# Nanobody designs against an HPt domain-containing protein from Desulfovibrionaceae

Target sequence: MLRDISRRYFADEFELNEPDVEELIQEALTTLAKGIEKLEQCFDQGHEAAELKEIAHALKGNLLNMGLPDQAQKALDVEDELEQDRELARSHFLALKRELENF

Starting nanobody, numbered sequentially along the chain: QVQLQESGGGLVQAGGSLRLSCAASGITFGDKSVAWYRQTPGKQRERIAIIRKFGNIEYVDSVKGRFTISRDDAKNTMYLQMNSLIPEDTAVYYCNLVNVFYGRLKIFWGRGTQVTVSS

In silico complex, binder last:
């Protein structure tokens, strides 16, 4: 589902053939997975909100660049919540992570 | 703002040569995947040459032995040397850069330069 949305975004935006789209998608997925793992580790280790916000901001940018604006908005929500309600931010991050696992 | 600008395109007779350049501003090419694509009207873009971020160079079969991709980090410029040109090489040629910066994936394209090979 999300993979098909992102694949069509790359194909349409750049008029690319299928092998080149798949290669860009794999690069994007690798970058996204690393960001998700980093943010989860930083949450688990009790890192400062400022650091967590930087990682969430990068996730938002990655999701936009993959043509996933709904998921990017959820990453922005996490970024905005971190100073006010860390437990809510973590809960929303884990939901986003679960959603992205269905790639 | 990151910009990629191609130059060196034009009209050339079959058997001739051209050297395309792609100058980058706002980003450096080092340790990034950089590529040349081409596109004919009504077709999708085809990647014809790439320098991968670890330095490996790959070409599609149709240009192997005729085209050479290179970069000059001191000038922040990528090149495509095109020899033994044939009419089938007629296309718009695009510079491409894939970058990860502070955990963000970014994909950049130039505006393209036209290459026309006459018989």
């Amino acid at each position: 589902m999300l993979r098909d949305i992102s694949r069509r975004y790359f194909a349409d935006e750049f008029e690319l053939n299928e092998p080149d789209v798949e290669e860009l998608i794999q690069e994007a997925l690798t970058t996204l997975a690393k960001g998700i793992e980093k943010l989860e580790q930083c949450f688990d280790q009790g890192h400062e909100a400022a650091e967590l916000k930087e990682i969430a901001h990068a996730l938002k940018g990655n999701l936009l660049n993959m043509g996933l604006p709904d998921q990017a908005q959820k990453a922005l929500d996490v970024e905005d919540e971190l100073e006010q309600d860390r437990e809510l931010a973590r809960s929303h991050f884990l939901a986003l992570k679960r959603e992205l696992e269905n790639f | 703002q990151v910009q990629l600008q191609e130059s060196g395109g034009g009209l050339v007779q079959a058997g001739g040569s051209l050297r395309l350049s792609c100058a980058a501003s706002g980003i450096t090419f080092g340790d990034k995947s950089v590529a040349w694509y081409r596109q004919t009207p009504g077709k999708q873009r085809e990647r014809i040459a790439i320098i991968r971020k670890f330095g490996n160079i790959e070409y599609v079969d149709s240009v192997k032995g005729r085209f050479t991709i290179s970069r000059d980090d001191a000038k922040n410029t990528m090149y495509l040397q095109m020899n033994s040109l044939i009419p089938e090489d007629t296309a718009v040629y695009y510079c491409n850069l894939v970058n990860v910066f502070y955990g963000r994936l970014k994909i950049f394209w130039g505006r393209g330069t036209q290459v026309t090979v006459s018989s």

None of these binders has been made or tested; all structures and binding effects are predictions.

## V100S and G103L

In the binder's CDR3 loop, V100 grazes target T31, and G103 makes a backbone hydrogen bond to target N62. Are these replacements worth synthesizing for tighter binding?

Prediction: Yes, likely worth it. L103 keeps that bond and packs against target K34, G35, K38 and I55, while S100 still only grazes T31. Leucine plausibly covers surface that glycine leaves bare, though neither replacement is isolated. This design becomes the template, the best so far and the basis for further replacements.

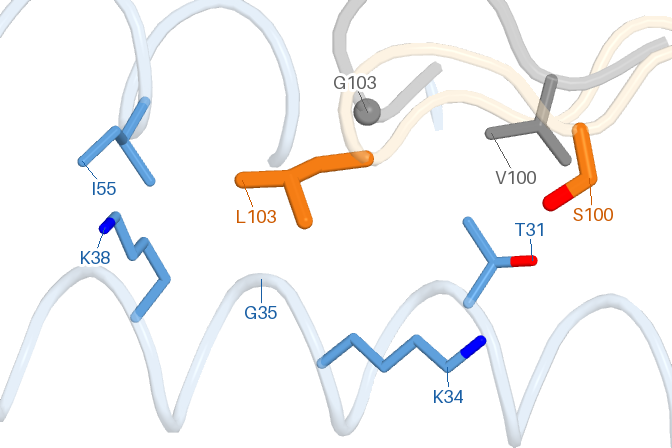
G103L and V100S near target T31, K34, G35, K38 and I55, with old side chains gray, new ones orange and target residues blue. These views use one predicted model apiece and draw its polar contacts as dashes; the discussion ignores those that don't recur across predictions.

## L105F

Binder L105 rests against target E27, A28 and T31, its backbone hydrogen-bonding to N62 and N65. How does phenylalanine compare?

Prediction: It far outperforms the template and takes its place. F105 keeps those contacts and reaches target F10, suggesting that the larger aromatic ring fills the site better. Binder V98 and K106 gain packing on target L24 and N65 respectively, while binder L103 loses target G35.

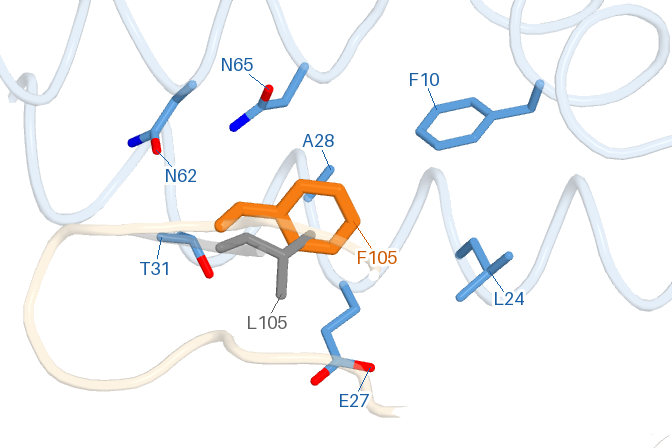
L105F among target F10, E27, A28 and T31.

## V98Y, Y102H and F105L

In CDR3, V98 packs against target L24, Y102 brushes T31, and F105 reaches F10. Do these replacements hurt binding?

Prediction: Yes, binding suffers badly. No reliable binding arrangement emerges. Undoing the phenylalanine probably contributes, but the three effects cannot be separated.

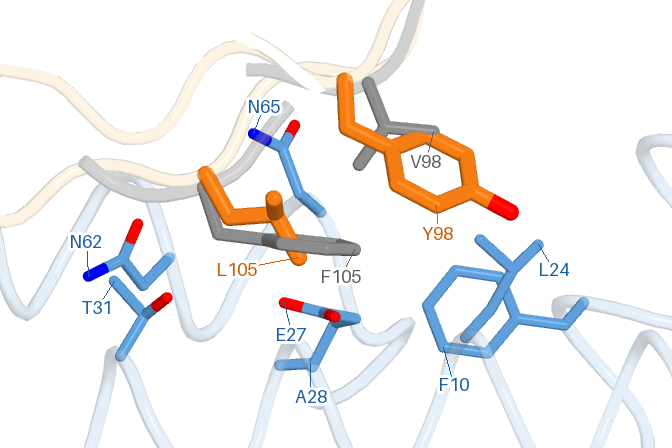
F105L and V98Y near target F10, L24 and T31.

## Y102Q and F105L

Binder Y102 skims target T31, and F105 spans F10, E27, A28 and T31. Is this pair enhancing, neutral or detrimental?

Prediction: Strongly detrimental. Q102 makes no lasting contact, and L105 misses target F10 and E27. Binder V98 and K106 also lose their packing. Poorer filling around position 105 is a likely cause.

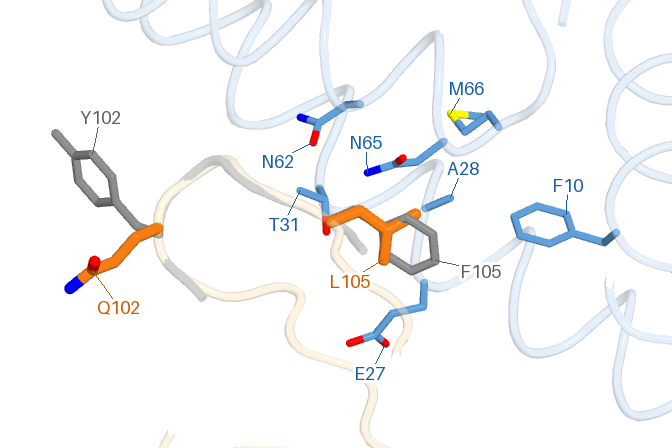
F105L and Y102Q near target F10, E27, A28 and T31.

## F29I

Binder F29, in CDR1, has no stable contact with the target. Is isoleucine worth making for tighter binding?

Prediction: Probably not; binding looks unchanged. I29 makes no stable contact either, which likely explains the indifference. The template stays.

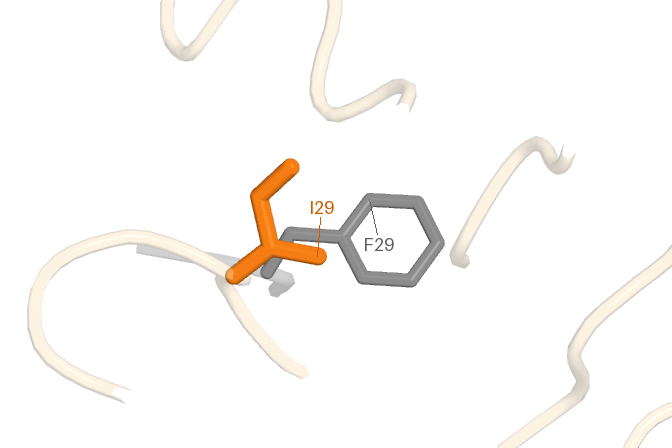
F29I, with no target residue near enough to draw.

## K53Y, F105W and I107V

K53, in the binder's CDR2, grazes target E27. Binder F105 and I107 both touch target F10, and I107 also meets F14 and L24. How does this design compare with the template?

Prediction: It falls far short. The binder docks differently, with Y53 against target E54, H57 and E79, hydrogen-bonding to the last. W105 and V107 make no lasting contact. Tryptophan may be too bulky, or valine too short, to preserve the original fit.

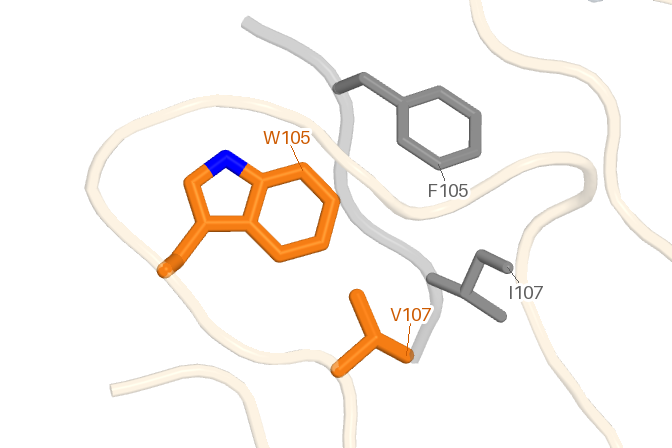
F105W and I107V, with the old binder overlaid on the new pose and no target residue near enough to draw.

## N99S, Y102E and R104D

In CDR3, N99 has no stable target contact, Y102 brushes target T31, and R104 lies against A58. Do these replacements hurt?

Prediction: Yes, binding suffers. S99 stays uninvolved, E102 grazes target T31 and K34, and D104 grazes T31 and N62. Packing on A58 disappears, as does binder K106's contact with target N65. Aspartate may be too short to stand in for arginine, though it is not tested alone.

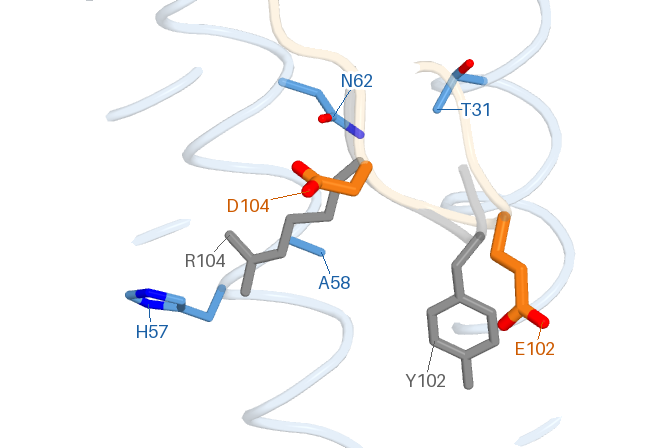
R104D and Y102E near target T31, H57, A58 and N62.

## R52D, S100H and F105S

Binder R52, in CDR2, forms a salt bridge with target E23. In this template, S100 hydrogen-bonds to target E27, and F105 packs beside F10. Is the combination enhancing, neutral or detrimental?

Prediction: Severely detrimental, with no dependable docking. Aspartate could repel E23, histidine could crowd E27, and serine lacks the ring that covers F10.

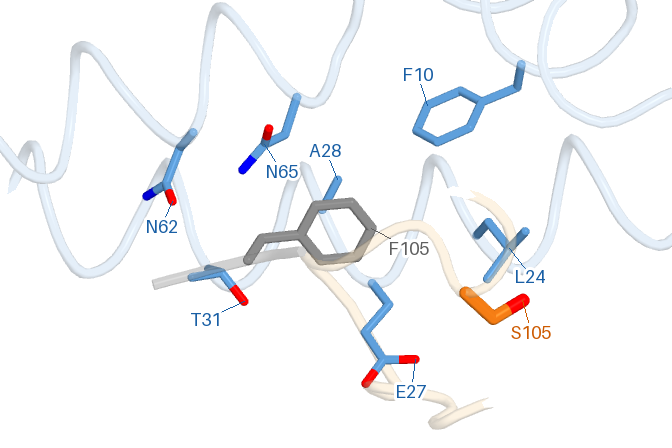
F105S overlaid on the earlier pose, near target F10, E27, A28 and T31.

## S33N

Binder S33, in CDR1, lightly touches target E27. Is asparagine worth synthesizing?

Prediction: Probably not; binding looks about the same, and the template stays. N33 does hydrogen-bond to E27, but that bond may merely replace one to water.

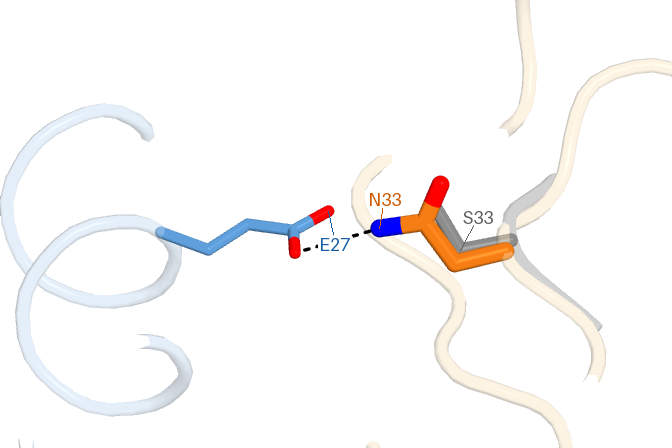
S33N beside target E27.

## S33G, F101E and Y102E

Binder S33 and Y102 skim target E27 and T31 respectively, while F101 makes no lasting contact. How does this design compare?

Prediction: It outperforms the template and succeeds it. None of the new residues holds a target contact, although binder L103 regains target G35. The contacts do not clearly explain the gain. Y102E has now appeared in both a weaker and a stronger predicted binder, so its own effect is unresolved.

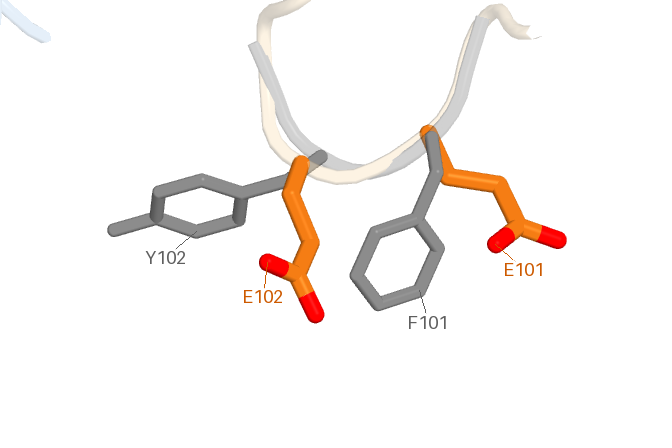
Y102E and F101E, with no target residue near enough to draw.

## F105N, K106T and I107G

Binder F105 and I107 share target F10, while K106 leans on target N65. Does replacing this stretch hurt binding?

Prediction: Yes, severely. No convincing complex forms. Asparagine and glycine remove much of the loop's nonpolar surface, probably undermining its hold on target F10, F14 and L24.

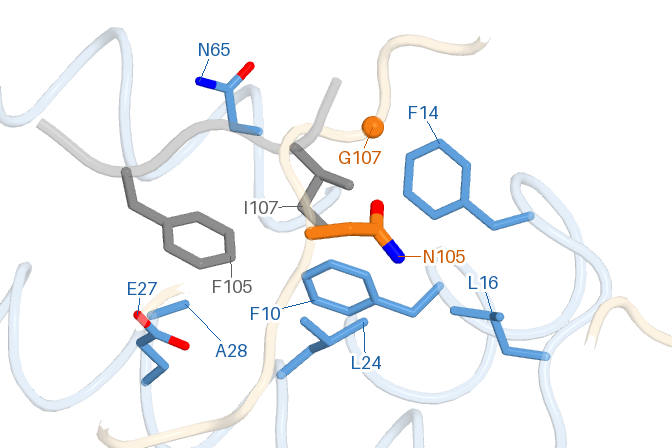
F105N and I107G overlaid on the earlier pose, near target F10, F14 and L24.

## L103N, F105G and K106I

Binder L103 covers target K34, G35 and K38, F105 reaches F10, and K106 meets N65. Are these replacements enhancing, neutral or detrimental?

Prediction: Strongly detrimental. The binder finds no reliable placement. Losing both hydrophobic side chains is a plausible cause, which isoleucine at 106 does not offset.

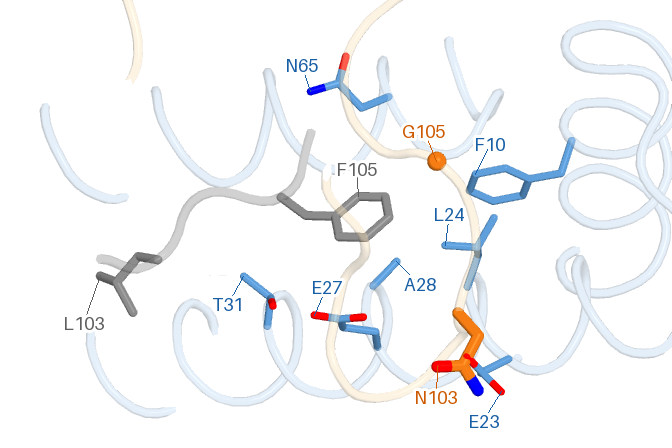
F105G and L103N overlaid on the earlier pose, near target F10, A28 and T31.

## K53Q and F105L

Binder K53 just reaches target E27, and F105 packs against F10, E27, A28 and T31. Is this pair worth making?

Prediction: No, it probably binds much worse. Q53 makes no lasting contact, and L105 loses target F10. Binder S100 and K106 let go of target E27 and N65, and a new backbone hydrogen bond from binder R47 to target D20 does not compensate. The missing ring is again a suspect.

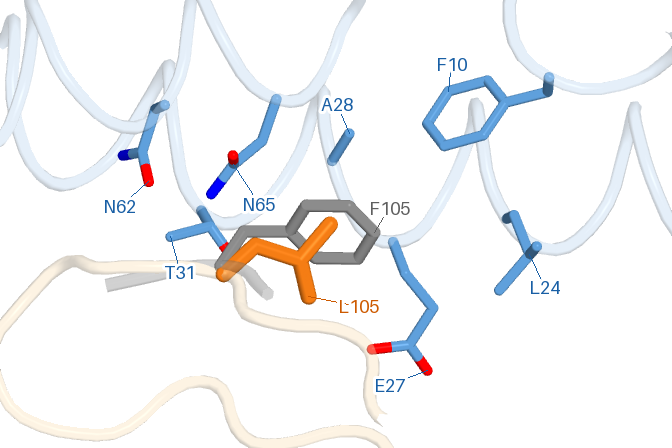
F105L near target F10, E27, A28 and T31.

## F105L

Here only binder F105 changes, with its ring against target F10 and its backbone bonded to N62 and N65. How does leucine compare?

Prediction: It falls far short. L105 keeps the backbone bonds and touches target E27, A28 and T31, but not F10. Binder S100 and K106 also lose packing. This replacement alone suffices for a large predicted loss, so the replacements that accompany it earlier need not be harmful themselves.

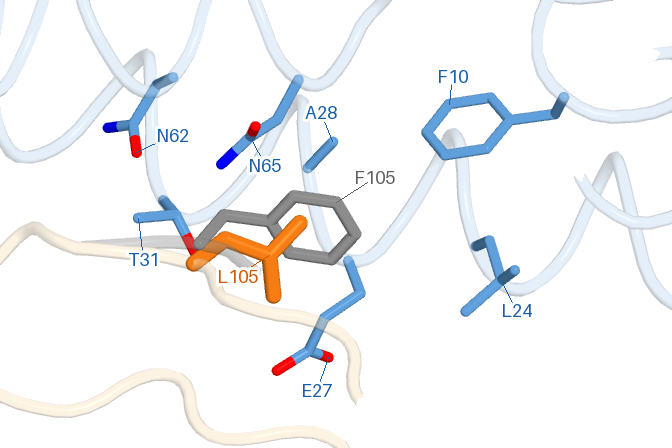
F105L among target F10, L24, E27, A28 and T31.

## I50T, F105E and I107K

Binder I50, in CDR2, brushes target E23, while F105 and I107 together cover F10, F14 and L24. Do these replacements hurt?

Prediction: Yes, binding suffers greatly, and no trustworthy arrangement appears. Burying glutamate and lysine against this nonpolar patch would probably cost them their favorable contacts with water.

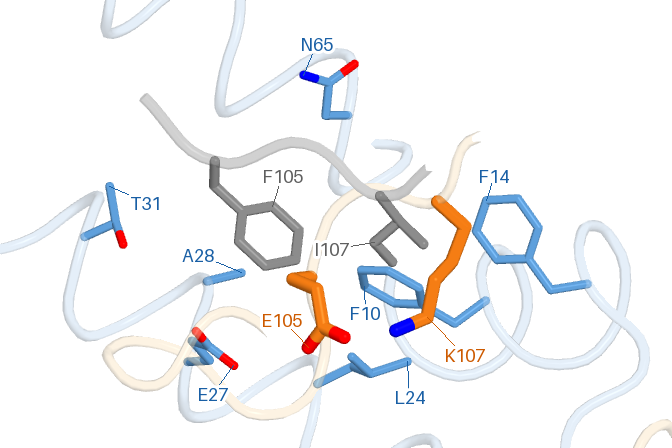
F105E and I107K overlaid on the earlier pose, near target F10, F14 and L24.

## L103M

Binder L103 packs against target K34, G35 and K38, with a backbone hydrogen bond to N62. Is methionine enhancing, neutral or detrimental?

Prediction: Essentially neutral. M103 keeps the same contacts, suggesting that either nonpolar side chain can lie along the lysines' hydrocarbon stems. The template retains leucine.

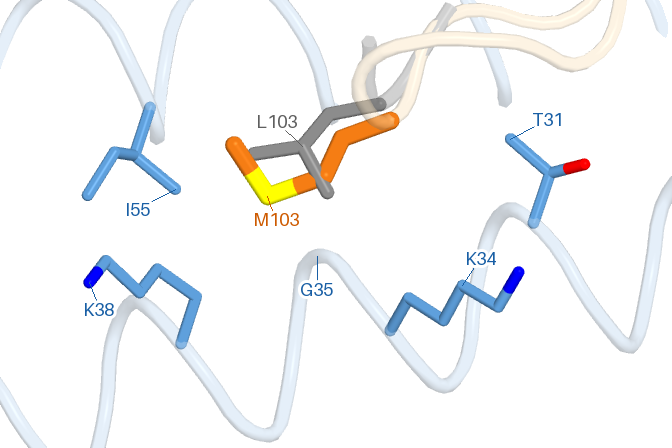
L103M beside target K34, G35 and K38.

## S100L

Binder S100 packs against target E27 and hydrogen-bonds to it. Is leucine worth synthesizing?

Prediction: No, it probably binds far worse. L100 still touches E27, but its side chain cannot hydrogen-bond and may shield the carboxylate from water. Binder E102 gains a salt bridge to target K38, and binder L103 trades target G35 for I55, without rescuing the design.

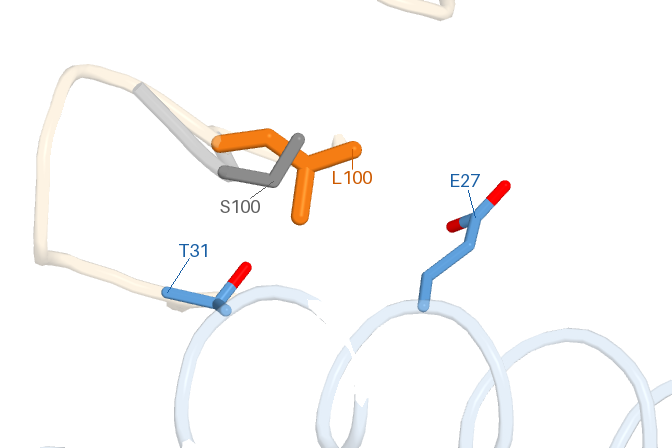
S100L beside target E27 and T31.

## What the target wants

The best design carries S33G, V100S, F101E, Y102E, G103L and L105F. Its interface is modelled with confidence, and it is predicted to bind far better than the starting nanobody.

Final sequence: QVQLQESGGGLVQAGGSLRLSCAASGITFGDKGVAWYRQTPGKQRERIAIIRKFGNIEYVDSVKGRFTISRDDAKNTMYLQMNSLIPEDTAVYYCNLVNSEELRFKIFWGRGTQVTVSS

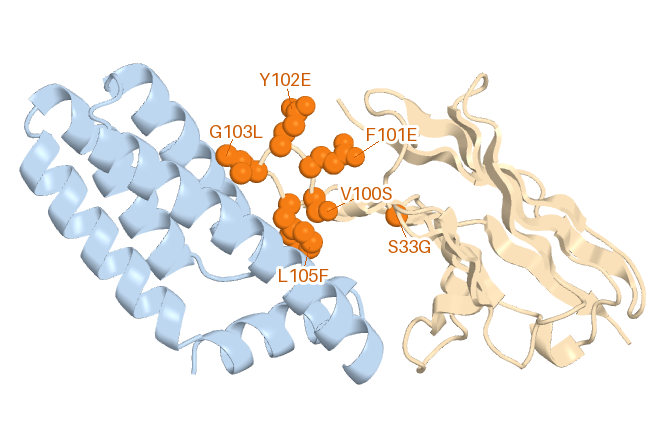
The final complex, with the target pale blue, the binder pale orange and changed side chains as orange spheres.

The predictions favor a hydrophobic CDR3 core with polar support. Binder position 105 prefers phenylalanine, which reaches target F10 while its backbone bonds to N62 and N65. Position 103 accepts leucine or methionine against target K34, G35 and K38, and position 100 favors a small hydrogen-bonding serine beside target E27.

Other features appear worth keeping, though none is tested alone. Binder I107 and framework W109 cover the target's nonpolar F10, F14, L16 and L24, while binder R104 and K106 pack on target A58 and N65. Binder R47 and R52 form salt bridges with target E23, and framework Y37, Q39, Q44 and R45 hold the target loop from E15 to N17.

The predictions argue against leucine at binder positions 100 and 105 and, less directly, against tryptophan at 105 and small, polar or charged residues at 105 and 107.